The target is a Rieske domain-containing protein.

Target sequence: MSDRRCPAAHLDDPTVCGGPVVVTVLDRFNAGADGCEHHGARLLASLDGGRIYPLPDAPPGASIRVFKAAASIRPFCWLDGPRTAPSQLSRAENHTQSGR

Starting minibinder: GPPPPRIAIFPVAEGVNAITLEDADGNLYEIEVSDESVDAIDEAFNIDAVKSAADLQRIVDYLRAKGLDEDVELVLLSAN

Every structure and every effect on binding described here is computed, not measured in an experiment.

What does P5A do in a loop near the binder's N-terminus? The starting design has no reliable placement on the target, so Pro5 has no assignable partners. The swap is predicted to be neutral. The alanine variant is just as unsettled, and the start remains the parent, the best design so far on which each variant is built.

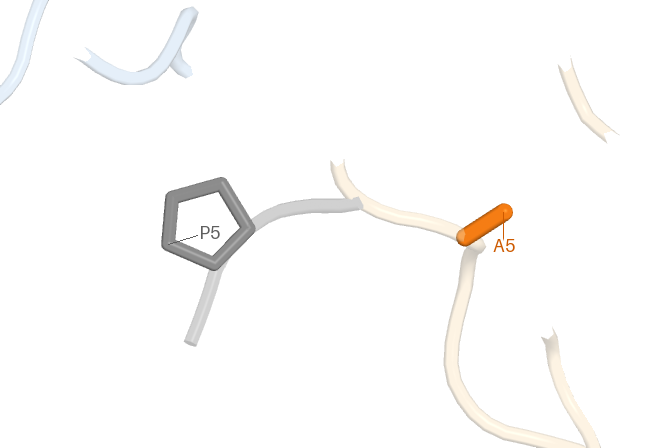
P5A with the old binder laid onto the new pose; close-ups show old side chains in gray, new ones in orange and target residues in blue, though none is near enough here. In every panel, a dashed line is a polar contact in that particular model; a bond that most other predictions lack is treated as absent in the text.

What about I7Y and E14H together, in the binder's first strand? Neither Ile7 nor Glu14 has dependable contacts in the parent. The pair is expected to make little difference and is dropped. Tyr7 rests on target Pro54 and hydrogen-bonds to Ser63, and His14 meets target His95, but these contacts bring no clear advantage.

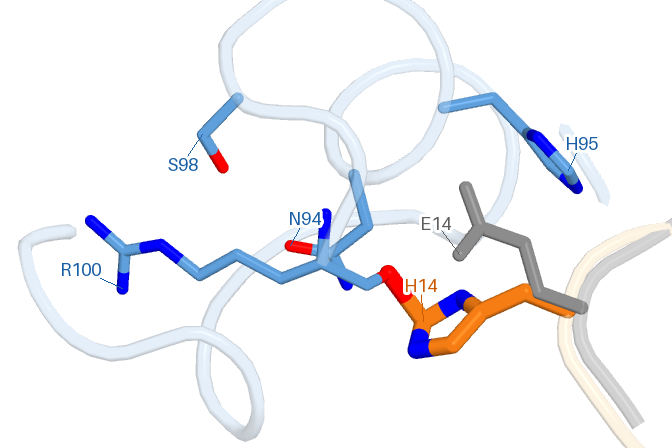
E14H near target Asn94, His95, Ser98 and Arg100.

How does the loop swap D48N fare? Binder Asp48 likewise has no defined partners. This one is predicted to be strongly beneficial, and the variant becomes the parent. The binder now has a defined position, with Asn48 against target Pro54 and hydrogen-bonded to the backbone of Ala58. An amide can donate a hydrogen bond to a backbone carbonyl, which a carboxylate cannot, and that may be the difference.

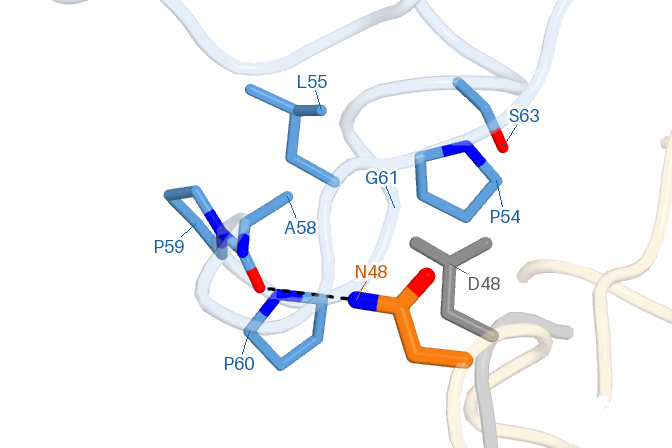
D48N among target Pro54, Ala58, Pro60 and Ser63.

What happens with D42I in the binder's first helix? Asp42 lies against target Ile64. The swap is expected to hurt badly, and the binder can no longer be placed with confidence. Isoleucine looks like a natural partner for another isoleucine, so the contact alone does not explain this.

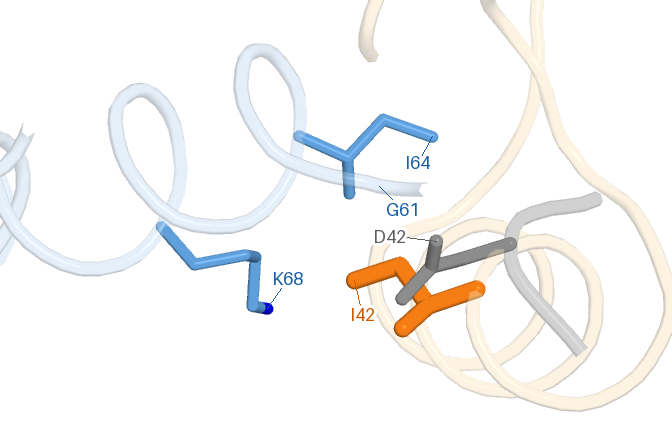
D42I beside target Gly61, Ile64 and Lys68.

And N46M, where the binder's loop residue Asn46 touches target Pro60? It is predicted to be highly deleterious, leaving no trustworthy bound arrangement. A short polar side chain may support this loop's shape in a way that long, flexible methionine cannot.

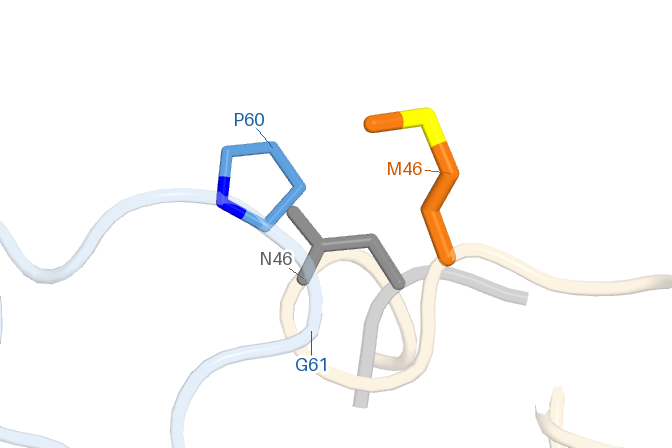
N46M next to target Pro60 and Gly61.

What comes of combining D42A with N48D? In the parent, Asp42 contacts target Ile64, while Asn48 engages target Pro54 and the Ala58 backbone. The combination is expected to hurt. Ala42 still reaches Ile64, and Asp48 keeps Pro54 but hydrogen-bonds instead to target Ser63 and the backbone of Gly61 and Ala62. Binder Ile9 and Val38 also pick up target Ile64, and Val38 adds Lys68. The restored charge at position 48 may outweigh those additions, though the two swaps are not separated here.

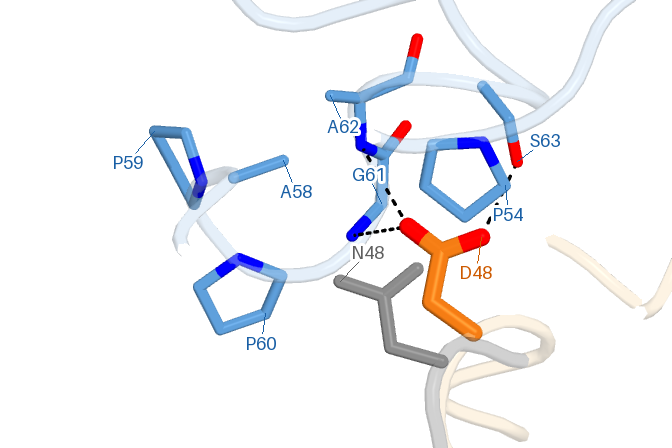
N48D with target Pro54, Ala58, Gly61, Ala62 and Ser63.

Does one extra carbon matter in V38L? Val38, in the binder's first helix, touches target Phe67. The swap is expected to help a great deal and is carried forward. Leu38 spans both Ile64 and Phe67 on the target helix, and binder Ile9 gains contact with Ile64. Leucine's longer reach probably completes a hydrophobic cluster between the two proteins.

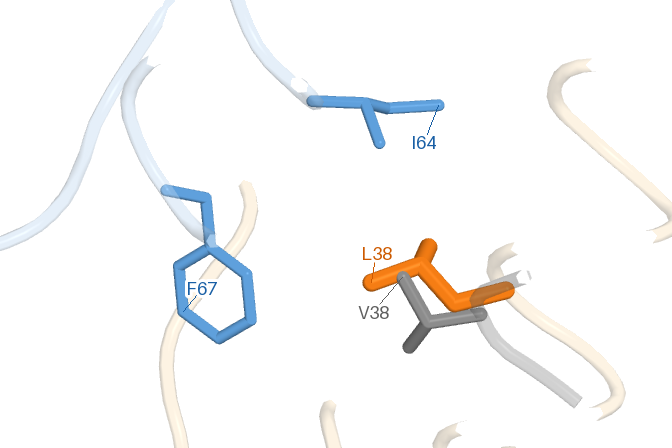
V38L beside target Ile64 and Phe67.

How about N48M? Binder Asn48 still has its contact with target Pro54 and its bond to the Ala58 backbone. Methionine is predicted to be severely deleterious. It lies along target Pro54, Pro56 and Ala58 without the hydrogen bond, and binder Asn46 loses target Pro60. Nonpolar contact seems a poor substitute for the amide's bond.

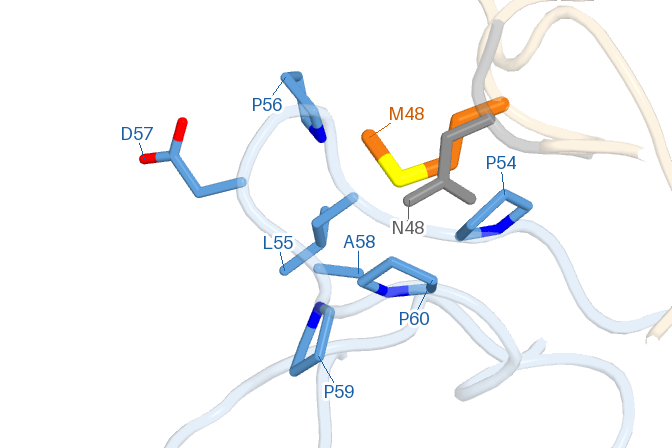
N48M along the target stretch from Pro54 to Pro60.

What do F10W and N46D do together? Phe10, in the binder's first strand, leans on target Arg51, and Asn46 on target Pro60. The pair is predicted to be deleterious. Both new residues keep those partners, and binder Ala8 gains Arg51, but Asn48 moves its hydrogen bonding from the target backbone at Ala58 to Leu55 and Pro56. That shift could be the cost, although neither swap can be singled out.

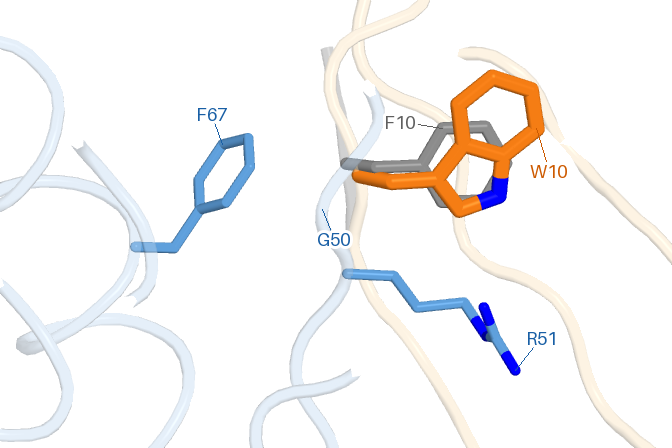
F10W near target Gly50, Arg51 and Phe67.

What is the effect of N17K in the binder's second strand? Asn17 sits against target Phe67. Lysine is expected to hurt greatly, and no convincing docking remains. A long, charged side chain may be hard to fit at the edge of the hydrophobic cluster, especially with target Arg91 nearby.

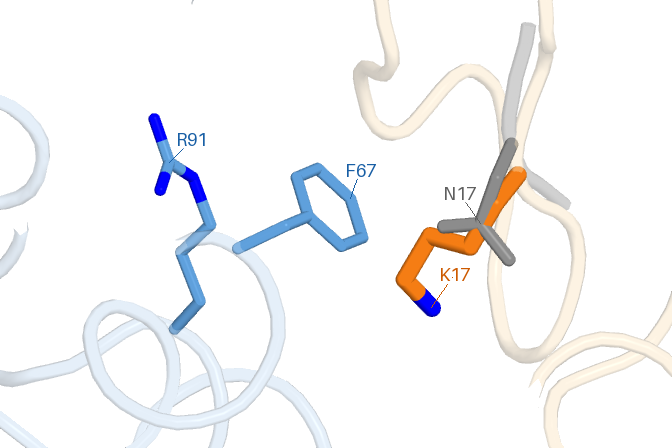
N17K with target Phe67 and Arg91.

How does the interface respond to I9E? Binder Ile9 forms a backbone-to-backbone hydrogen bond with target Ile52 and nestles among Ile52, Ser63, Ile64 and Phe67. The swap is predicted to be strongly deleterious, and the binder's placement becomes uncertain. The likely reason is the cost of burying a charge in mostly nonpolar surroundings.

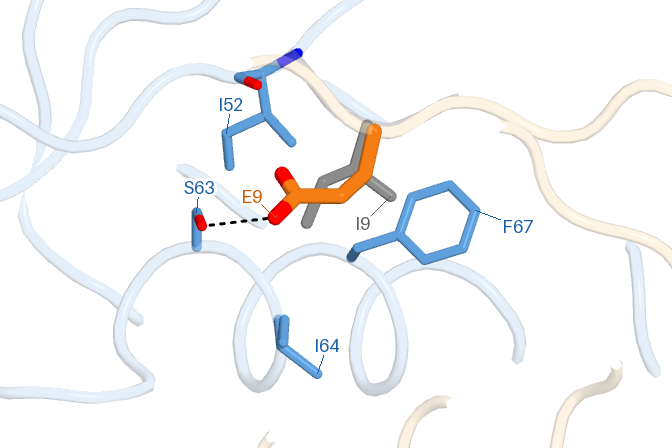
I9E among target Ile52, Ser63, Ile64 and Phe67.

What if I9V is paired with N48D? Ile9 occupies that same pocket, and Asn48 meets target Pro54 and Ala58. This variant is expected to hurt severely, with no dependable complex. Valine may underfill the pocket, but undoing the earlier swap at position 48 could account for the loss by itself.

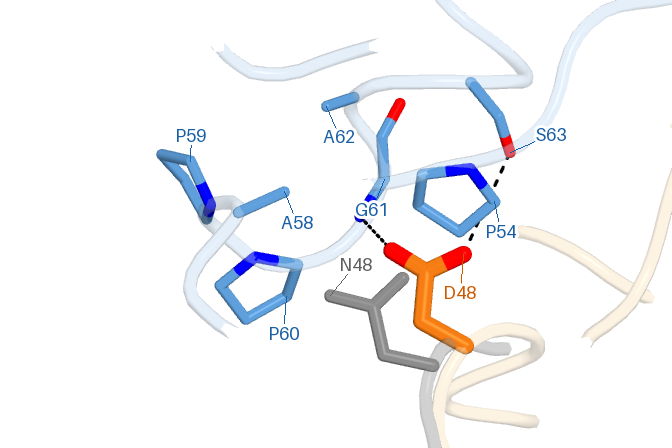
N48D near target Pro54 and the stretch from Ala58 to Ser63.

Where do E14R and T20E lead? Glu14, in the binder's first strand, touches and hydrogen-bonds to target His95, while Thr20, in the second, has no consistent partner. Together the swaps are predicted to be highly beneficial, and both enter the parent. Arg14 lies against His95 and bonds to its backbone, and Glu20 forms a salt bridge with target Arg51. Binder Pro2 also gains target Thr24 and Tyr53, and binder Ala8 gains Arg51. The charge pairing plausibly contributes, but the credit belongs to the two swaps jointly.

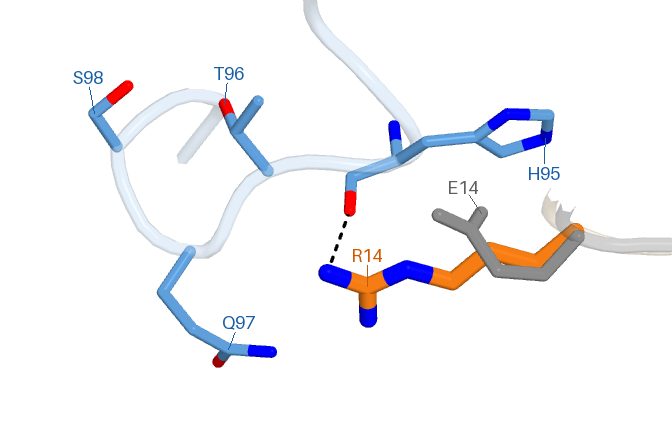
E14R beside target His95, Thr96, Gln97 and Ser98.

How do A8R and N46Q compare with this parent? Ala8, in the binder's first strand, touches target Arg51 and Tyr53, and Asn46 touches target Pro60. The pair is expected to hurt considerably, and the binder loses its defined position. Arginine could crowd the strands and repel Arg51, or glutamine could disturb the loop.

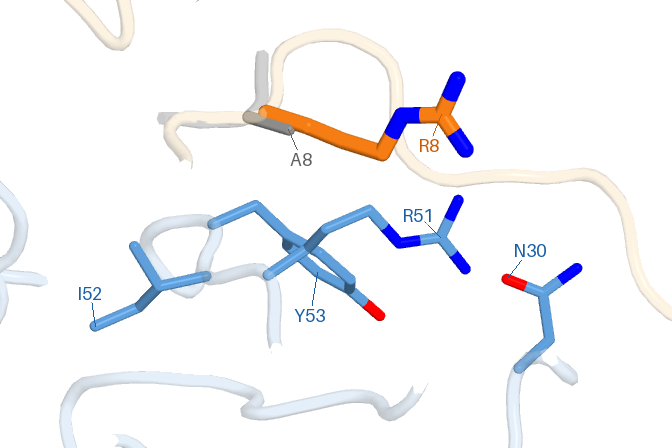
A8R with target Asn30, Arg51, Ile52 and Tyr53.

What about P11Q with R14I, further along that strand? Pro11 contacts target Phe67 and Arg91, and Arg14 holds target His95. These swaps are predicted to be deleterious. Gln11 keeps only Arg91, while Ile14 touches target Asn94 and His95 without a hydrogen bond. Binder Pro2 loses its contacts, although Asp42 gains a salt bridge to target Lys68 and Asn48 a bond to the target backbone at Pro59. The lost packing, the lost His95 bond or both may be responsible.

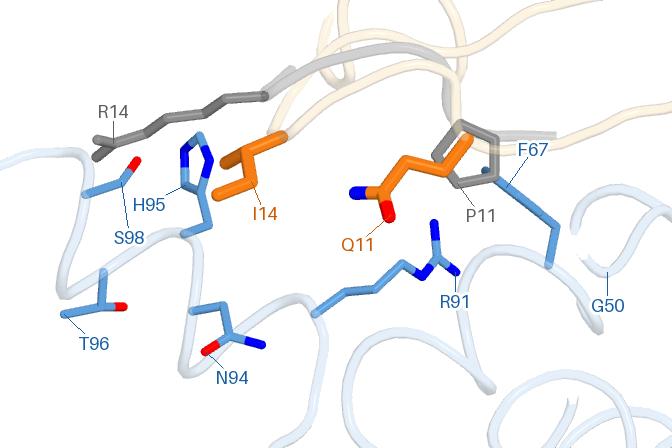
R14I and P11Q with target Phe67, Arg91, Asn94 and His95.

What does N48D do alone in this parent? Asn48 rests on target Pro54 and bonds to the Ala58 backbone. Aspartate is expected to hurt substantially. It keeps Pro54 and bonds to target Ser63 and the Gly61 and Ala62 backbone. Binder Ile9 gains packing with target Ile52 and Asp42 a salt bridge to target Lys68, but Pro2 leaves target Thr24 and Tyr53, and Ala8 leaves target Arg51. The new bonds probably fail to repay the cost of stripping water from a carboxylate.

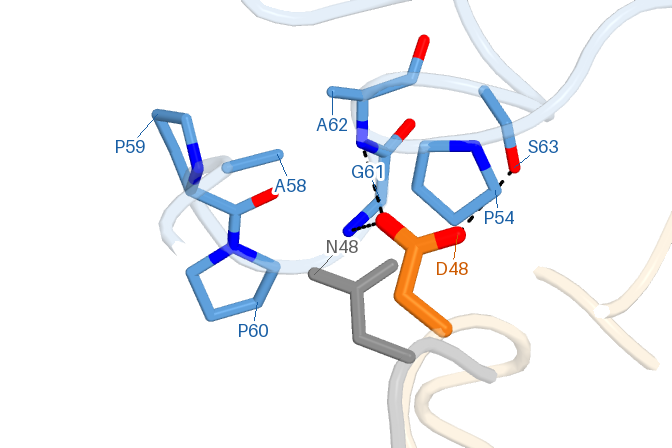
N48D amid target Pro54, Ala58, Gly61, Ala62 and Ser63.

The best design overall carries E14R, T20E, V38L and D48N, and is predicted to bind far better than the start, with a confidently modelled interface.

Final sequence: GPPPPRIAIFPVARGVNAIELEDADGNLYEIEVSDESLDAIDEAFNINAVKSAADLQRIVDYLRAKGLDEDVELVLLSAN

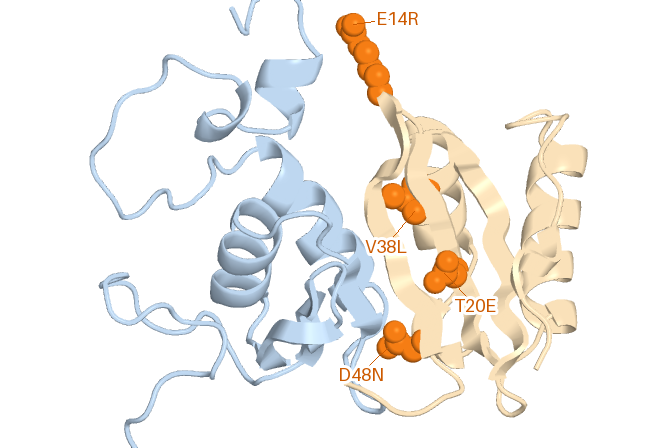
The final complex, with the target in pale blue, the binder in pale orange and side chains that differ from the start as orange spheres.

For this target, the predictions favor a binder strand that pairs with target Ile52, alongside a hydrophobic cluster over target Ile64 and Phe67. Isoleucine at binder position 9 and leucine at 38 suit that cluster, with Pro11 and Ile47 around it. At binder position 48 they favor asparagine, a neutral hydrogen-bond donor, over both aspartate and methionine. Toward the edges, they favor binder Arg14 and Glu20 as a pair, facing target His95 and Arg51, and the final model also links binder Asp39 to target Lys68.

The predictions argue against glutamate at binder position 9, lysine at 17, and large nonpolar replacements for Asp42 or Asn46. Binder Ala8, Phe10 and Pro11 look worth keeping, though each is changed only alongside another swap. Added contacts alone are a poor guide, since several variants gain them and are still expected to bind less well.